Editing a minibinder against a DUF1579 domain-containing protein

The target is a DUF1579 domain-containing protein from Verrucomicrobiota.

Target sequence: MMWRRFGWLILGVLPLSAHAEETVVPVQQVATQDLTAALKSYEGRWVGHFTIHSTTSGYSETFPVEQQYWWEDGVLHGVAVSQRDVGMSSARSKSVMQDGKYFSEVKAGETVENYWGVLHDGGLIWLSSNLKRTQDYQMKESIVEVDGERVLKTEGFDTYVTGNGLAHLVYRGELKFVE

Starting binder: SRVSAYIKALDRASESPNPKLSLFTLLHLIDDEFPGSPLSESVRRLIEFVERNGDSITAAEIKSLIRDLLEAAE

Co-folded model of the target and the binder:
């Protein structure tokens, strides 16, 4: 049961928030062009690896990941697939920009998670729309150029309760743009 | 046609460095392309099957199942 949540944390997929009432914060005014450009940079196919590491148990796994993003009716759709030790996993995402903020919904199996994001220091910082998890989850995604190749770098963490304790997962991803 | 384009993409995905992963990605793209068609329920069931059996199913088997679905949709 507990590893099912672990296996569904596909960390490269931008989440779409369905309940953003408390996450709509007028804290940041960013030029609309800059916000739109950030999501447009995702479009296409990305291939690479993701690493998860539990700081409480020492478990570590690096696994291949593929992601694809495409625009449909003003919404950025995404799919992420992973080949984990425990088997194949997938998630679908829908992301939008609204009122100077990013919102994403991520569906993996029956689980739906909602996130909101802001542009900060050249990357998108994603936070949980679940108020009880505001300090438990963060994901930063940045698209940078390394040696002439576009690279989607992801880093973040997730904290949640397991059977007899807390799990602290640190995430890192590095995917290269393919097409 | 869109179905023909996906059949061609199927061959490319099967030749990728990680064909199982690329075929699974392609399956999701097909699901998105044909919503509400008779195909869509079969595609969703195949996605679930790959997730449940991902360590035992081969790339060749995934490719064959996707091709069968696409050909049945024509």
């Amino acid at each position: 049961m507990m590893w099912r949540r672990f296996g569904w944390l596909i960390l490269g997929v931008l989440p779409l928030s369905a309940h953003a009432e408390e996450t709509v914060v007028p804290v940041q005014q960013v030029a609309t062009q800059d916000l739109t450009a950030a999501l447009k940079s995702y479009e296409g196919r990305w291939v690479g690896h993701f690493t998860i590491h539990s700081t409480t148990s020492g478990y570590s796994e690096t696994f291949p990941v593929e992601q694809q993003y495409w625009w449909e009716d003003g919404v950025l759709h995404g799919v992420a697939v992973s080949q984990r030790d425990v088997g194949m996993s997938s998630a679908r995402s829908k992301s939008v920009m609204q009122d100077g903020k990013y919102f994403s919904e991520v569906k993996a199996g029956e689980t739906v998670e909602n996130y909101w994001g802001v542009l900060h220091d050249g990357g998108l910082i994603w936070l949980s729309s679940n108020l009880k998890r505001t300090q438990d989850y963060q994901m930063k995604e940045s698209i940078v150029e390394v040696d002439g190749e576009r690279v989607l770098k992801t880093e973040g963490f997730d904290t949640y309760v397991t059977g007899n304790g807390l799990a602290h997962l640190v995430y890192r991803g590095e995917l290269k743009f393919v097409e | 046609s869109r179905v023909s384009a996906y059949i061609k993409a199927l061959d490319r995905a099967s030749e990728s460095p990680n064909p199982k992963l690329s075929l699974f990605t392609l399956l999701h793209l097909i699901d998105d392309e044909f919503p509400g068609s008779p195909l869509s329920e079969s595609v969703r069931r195949l996605i679930e099957f790959v997730e449940r059996n991902g360590d035992s199913i081969t790339a060749a088997e995934i490719k064959s199942l996707i091709r069968d679905l696409l050909e049945a949709a024509e």

Every structure and binding outcome here is a computed estimate, and none has been measured.

What happens if the binder takes the edit Glu51→Gln? Glu51, on its third helix, hydrogen-bonds to the target's Ser90, including the backbone.

Result: Predicted binding is improved, and this mutant becomes the baseline, the design on which further edits are made. Gln51 still hydrogen-bonds to Ser90, though no longer to its backbone. A neutral amide may suit this spot because it is easier to shield from water than a charged group.

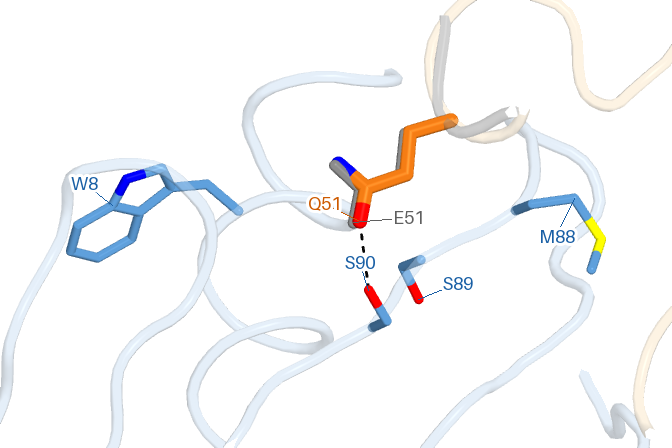
Glu51→Gln, with the old side chain gray, the new one orange, and target residues Trp8, Met88, Ser89 and Ser90 blue. Throughout, dashed lines are the polar contacts of just the one model drawn; the discussion ignores those that don't recur across predictions.

How does the binder fare with Phe24→Asn and Asp55→Asn? Phe24, on the second helix, rests against the target's Val81, Met88, Ser89 and Ser90, while Asp55, on the third, grazes target Asp85 and Gly87.

Result: Predicted affinity decreases sharply, and the baseline stays. Asn24 reaches only Val81, while Asn55 hydrogen-bonds to the backbone of Asp85. Losing the ring's broad nonpolar contact is the likelier cause, although the edits are not separated.

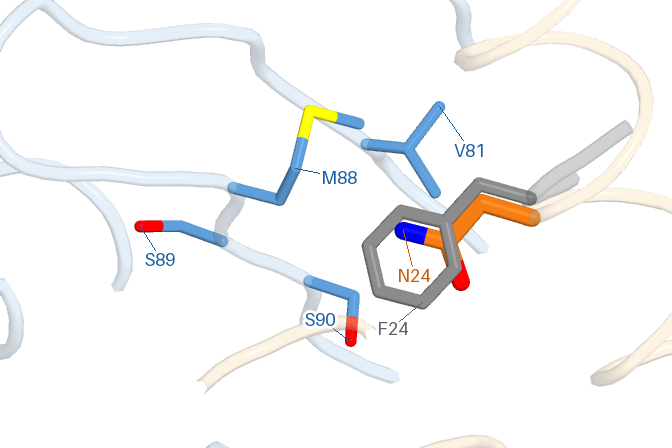
Phe24→Asn beside target Val81, Met88, Ser89 and Ser90.

What about His28→Glu with Leu29→Phe, both on the second helix? His28 lies against the target's Val79, Ser90 and Arg92, hydrogen-bonding to the latter two, and Leu29 contacts target Gln68 and Trp70.

Result: This mutant comes out far behind in the prediction and is dropped. Glu28 forms a salt bridge with Arg92 and Phe29 keeps the leucine's partners, but binder Phe24 loses target Ser89 and Ser90. The pair may disturb neighboring packing by more than a salt bridge can repay.

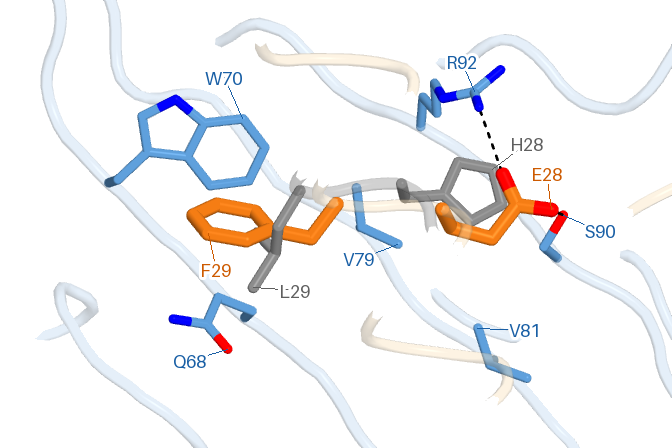
His28→Glu and Leu29→Phe among target Gln68, Trp70, Val79, Ser90 and Arg92.

Which way do Lys20→Trp and Ser22→Asp move the prediction? Early in the second helix, Lys20 leans on the target's Met88, and Ser22 hydrogen-bonds to target Arg45 and Glu66.

Result: The pair is predicted to weaken binding and is not kept. Trp20 still meets Met88. Asp22 makes a salt bridge with Arg45 but brings its negative charge close to Glu66. That repulsion is a plausible cost, since a neutral hydroxyl can partner both residues, though the tryptophan may contribute.

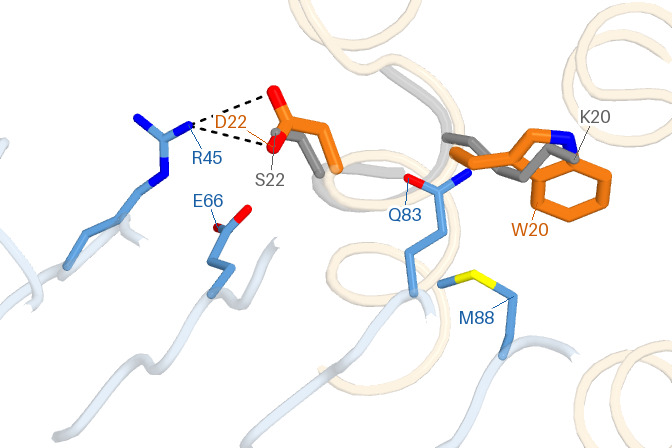
Ser22→Asp and Lys20→Trp with target Arg45, Glu66, Gln83 and Met88.

What would you expect from Pro35→Glu with Asp55→Ser? Pro35 sits in a loop without a lasting target contact, and Asp55 only brushes the target's Asp85 and Gly87.

Result: Predicted affinity increases, and both edits join the baseline. Glu35 finds no stable partner, Ser55 skims Gly87, and binder Leu21 gains contact with target Gln83. Removing a negative charge near Asp85 might help, but the contacts do not clearly explain the gain.

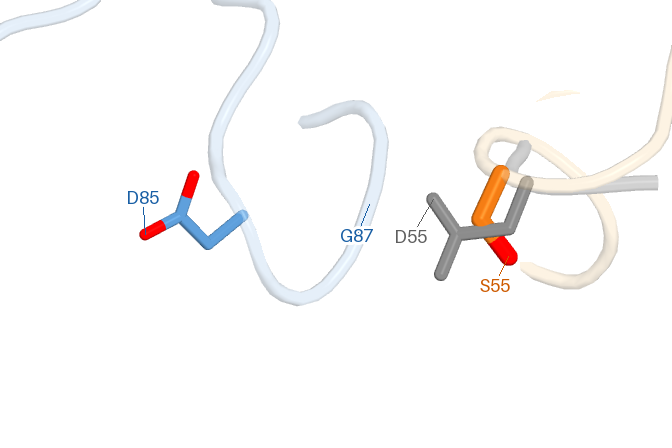
Asp55→Ser near target Asp85 and Gly87.

Where does a mutant with Ser40→Tyr and Gln51→Glu land? Both are on the third helix, where Ser40 has no regular contact with the target and Gln51 hydrogen-bonds to target Ser90.

Result: Predicted binding is greatly reduced, so the baseline stands. The binder cannot be placed reliably, leaving no contacts to interpret. Restoring Glu51 undoes an earlier gain, but the starting design docked with that glutamate, so Tyr40 may share the blame.

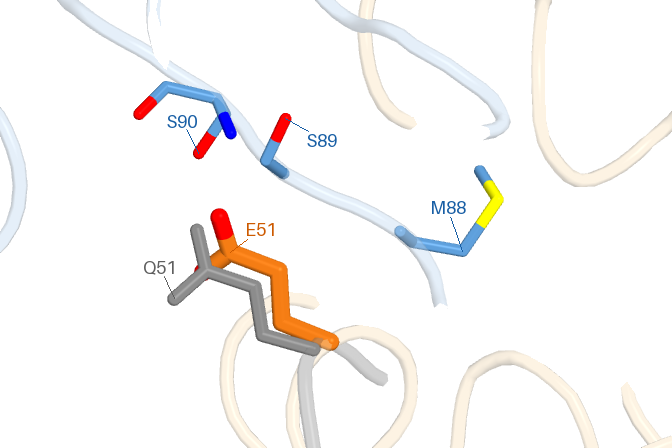
Gln51→Glu, laid onto the baseline's pose, beside target Met88, Ser89 and Ser90.

What does Leu21→Tyr do on its own? Leu21, on the second helix, nestles among the target's strand residues Pro64, Val65, Val81, Ser82 and Gln83.

Result: The edit is predicted to weaken binding severely and is discarded. No dependable bound arrangement emerges. Tyrosine's rigid ring and polar hydroxyl probably fit poorly in a site that accommodates leucine.

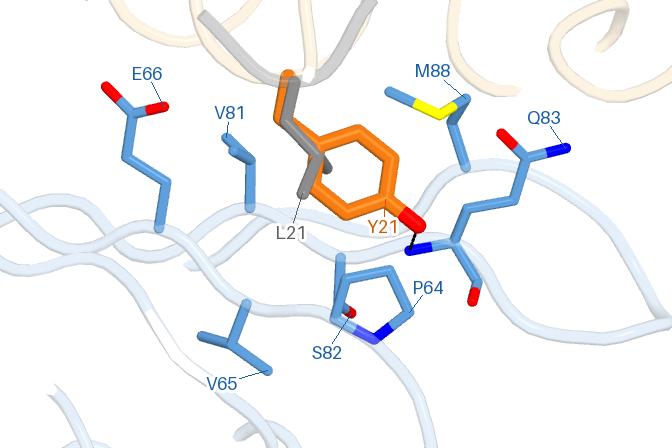
Leu21→Tyr with target Pro64, Val65, Val81, Ser82 and Gln83.

And if the edits are Lys20→Ile and Leu21→Met? Lys20 touches the target's Met88, and Leu21 occupies the site just described.

Result: The mutant comes out behind in the prediction, and neither edit stays. Met21 keeps the leucine's partners, while Ile20 only grazes target Gln83 and Met88. Either looser contact at position 20 or methionine's greater flexibility could be responsible.

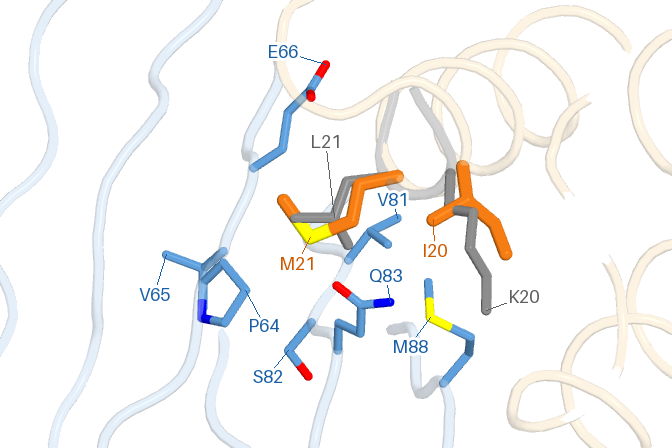
Leu21→Met and Lys20→Ile among target Pro64, Val65, Val81, Gln83 and Met88.

How does the single edit Lys20→Arg compare? It keeps the positive charge of the lysine that lies along the target's Met88.

Result: Predicted binding is essentially unchanged, and Lys20 remains. Arg20 contacts Met88 and hydrogen-bonds to target Gln83, but binder Asn18 loses its own bond to Gln83. One hydrogen bond seems simply to replace another.

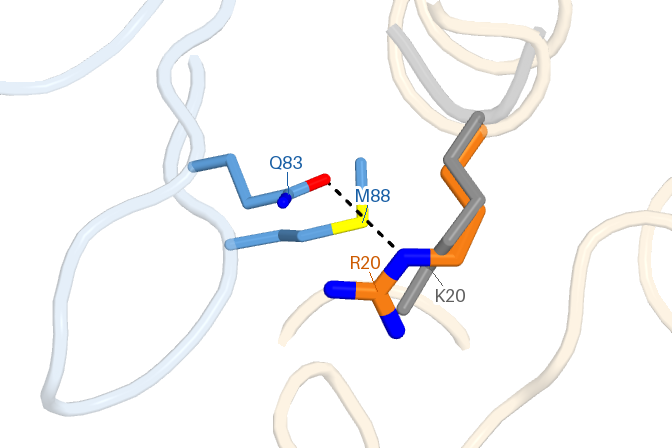
Lys20→Arg beside target Gln83 and Met88.

What follows from Lys20→Ile alone? Here the charged side chain on the target's Met88 gives way to a branched hydrocarbon.

Result: Predicted affinity holds about level, and the baseline is retained. Ile20 rests on Met88, as does binder Val50, so the charge appears dispensable. This also points to Met21, alone or in combination, as the liability in the earlier pair.

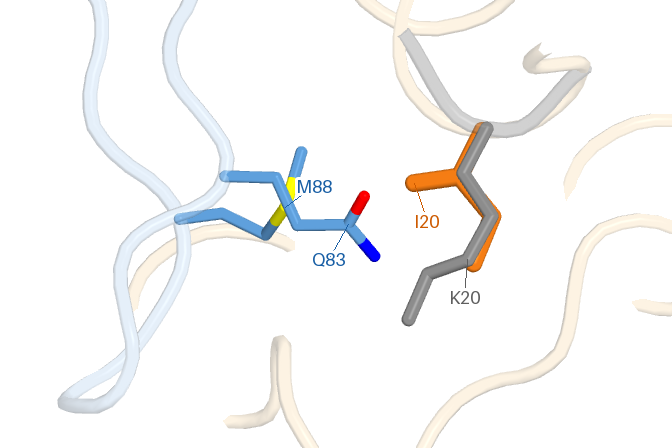
Lys20→Ile beside target Gln83 and Met88.

How do Thr25→Leu and Asp32→Glu play out on the second helix? Thr25 touches the target's Glu66. Asp32 contacts and hydrogen-bonds to target Trp70, forms a salt bridge with target Arg92, and sits near the like charge of target Glu72.

Result: Together they are predicted to strengthen binding, and both enter the baseline. Leu25 reaches target Gln68, Val79 and Val81. Glu32 lies against Trp70 and Arg92, keeping the salt bridge and escaping Glu72, although the Trp70 hydrogen bond goes, as does binder Gln51's bond to target Ser90. Better coverage of the valines and less repulsion are both plausible, and neither edit can claim the credit alone.

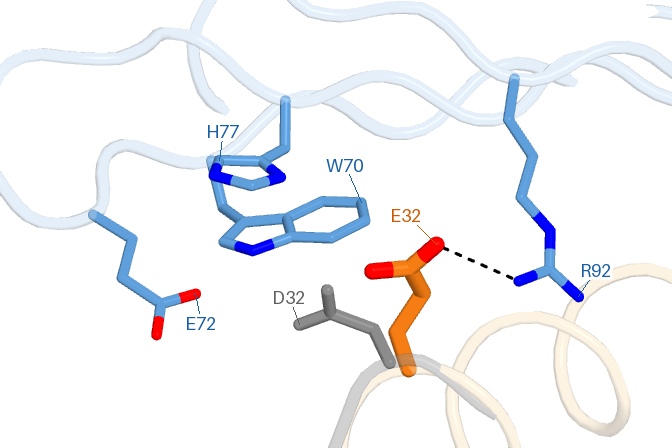
Asp32→Glu among target Trp70, Glu72, His77 and Arg92.

What is your guess for Ser22→Ala with His28→Trp? Ser22 hydrogen-bonds to the target's Arg45 and Glu66, and His28 to the target's Ser90 and Arg92.

Result: Predicted affinity decreases steeply, and the mutant is set aside. Ala22 scarcely reaches the serine's partners. Trp28 keeps the bond to Ser90 but not to Arg92, and binder Asp31 and Glu32 stop packing against that arginine. Lost hydrogen bonds at both positions probably contribute.

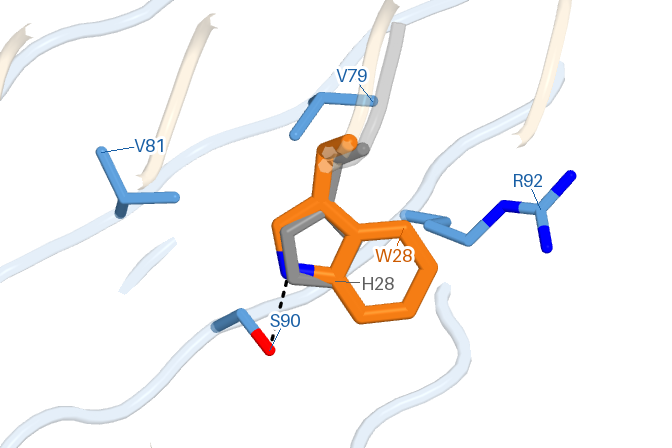
His28→Trp with target Val79, Val81, Ser90 and Arg92.

What of His28→Asn with Arg44→Glu? His28 links the target's Ser90 and Arg92, while Arg44, on the third helix, has no consistent target partner.

Result: The prediction shows about the same binding, so the baseline holds. Asn28 hydrogen-bonds to both residues and touches target Val79, and Glu44 remains unengaged. An amide apparently can do the histidine's polar work.

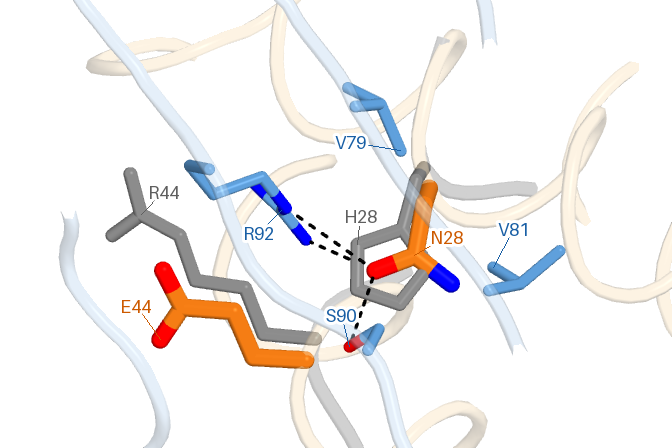
His28→Asn and Arg44→Glu, shown with target Val79, Val81, Ser90 and Arg92.

What if His28→Asn is paired with Ala73→Leu? His28 has the same contacts as before, and Ala73, on the fourth helix, makes no sustained contact with the target.

Result: Predicted binding is again about unchanged, and neither edit is adopted. Asn28 repeats its bonds to target Ser90 and Arg92, while Leu73 finds no partner. Agreement between the two mutants supports asparagine as a substitute for histidine here.

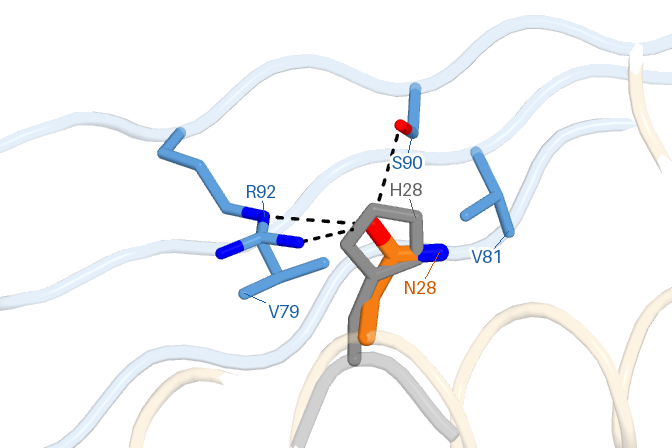
His28→Asn facing target Val79, Val81, Ser90 and Arg92.

How does the interface respond to Phe24→Tyr and Glu32→Lys? Phe24 covers the target's Val81, Met88 and Ser90, while Glu32 touches target Trp70 and pairs with target Arg92.

Result: The mutant comes out roughly even in the prediction and is not carried forward. Tyr24 preserves the ring's contacts. Lys32 stays on Trp70 and forms a salt bridge with target Glu72 instead. With opposite charges within reach, position 32 seems able to use either.

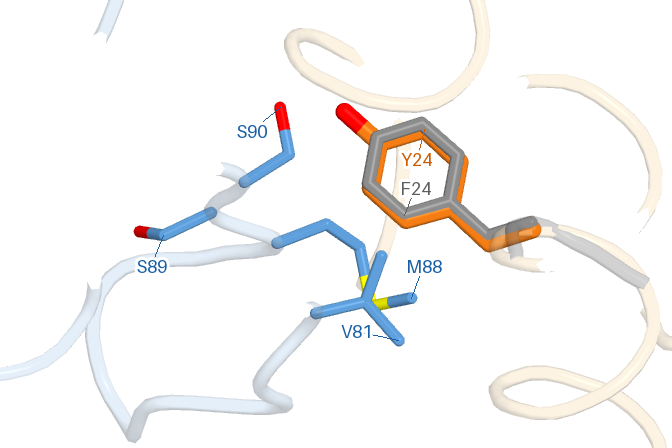
Phe24→Tyr against target Val81, Met88, Ser89 and Ser90.

What comes of Asn18→Ile with Leu29→Asn? Asn18, in a loop, hydrogen-bonds to the target's Gln83, and Leu29 sits against target Gln68 and Trp70.

Result: Predicted binding is much reduced, and both edits are dropped. Ile18 trades its hydrogen bond for contact with target Pro64. Asn29 bonds to Gln68 but leaves Trp70, and binder Leu25 slips off target Val79. The new interactions probably fail to replace the old polar link and nonpolar cover.

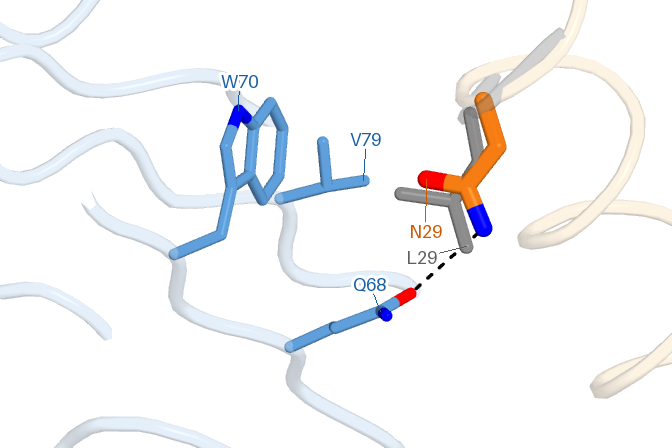
Leu29→Asn near target Gln68, Trp70 and Val79.

Where do Asn18→Tyr and His28→Ser leave the design? Asn18 bonds to the target's Gln83, and His28 spans target Val79, Ser90 and Arg92.

Result: Predicted affinity decreases, leaving the baseline in place. Tyr18 touches target His49 and Pro64 and hydrogen-bonds to His49, while Ser28 makes only glancing contacts. Serine is probably too short to link Ser90 and Arg92 as histidine and asparagine do, though losing the Gln83 bond may also matter.

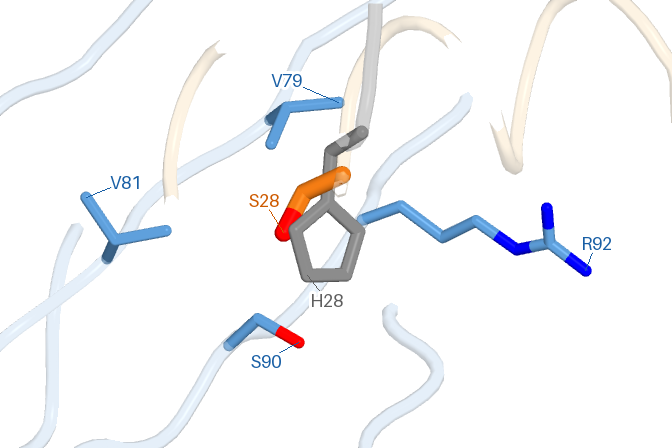
His28→Ser with target Val79, Val81, Ser90 and Arg92.

What do you make of Leu25→Ala with Asp31→Phe? Leu25 covers the target's Gln68, Val79 and Val81, and Asp31, on the same helix, lies against target Arg92 in a salt bridge.

Result: This mutant falls far behind in the prediction and is not kept. Ala25 reaches only target Glu66 and Val81. Phe31 touches Arg92 without pairing with its charge, and binder His28 loses hold of that arginine. Thinner packing and a disrupted polar network probably both count.

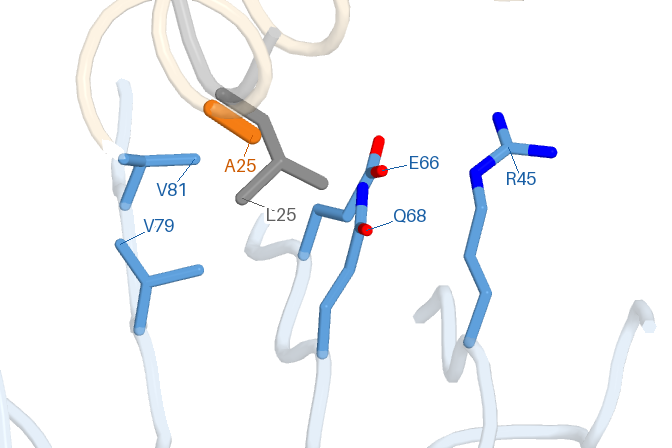
Leu25→Ala among target Arg45, Glu66, Gln68, Val79 and Val81.

The best design overall carries Thr25→Leu, Asp32→Glu, Pro35→Glu, Glu51→Gln and Asp55→Ser. Its predicted binding is greatly improved over the start, and its interface is modelled with confidence.

Final binder: SRVSAYIKALDRASESPNPKLSLFLLLHLIDEEFEGSPLSESVRRLIEFVQRNGSSITAAEIKSLIRDLLEAAE

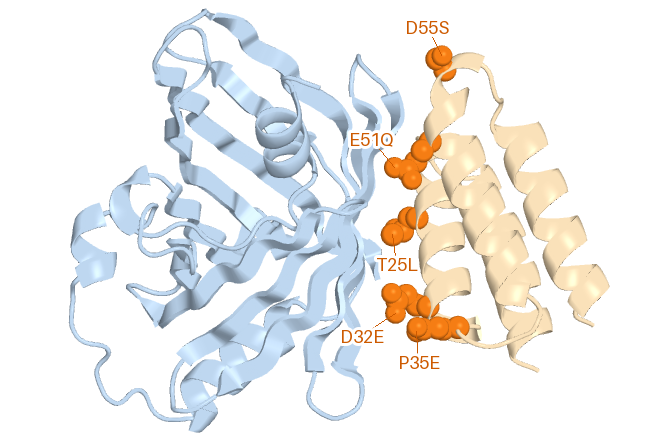
The whole final complex, with the target pale blue, the binder pale orange and the side chains that differ from the start as orange spheres.

So what does this target want from a binder? The predictions favor a helix laid against its strands, with well-fitted nonpolar side chains: leucine at binder position 21, an aromatic ring at 24, and leucines at 25 and 29. Together these cover the target's Pro64, Val65, Trp70, Val79, Val81 and Met88. Position 20 is more forgiving, accepting lysine, arginine or isoleucine.

Around that core, they favor serine at 22 to link target Arg45 and Glu66, histidine or asparagine at 28 to link target Ser90 and Arg92, aspartate at 31 to pair with that arginine, a long charged side chain at 32, and glutamine over glutamate at 51. Many of these preferences rest on paired edits and remain inferences. Within that limit, the predictions argue against tyrosine at 21, shrinking the nonpolar core, placing an acid beside target Glu66, and giving up the hydrogen bond from position 28 to target Arg92.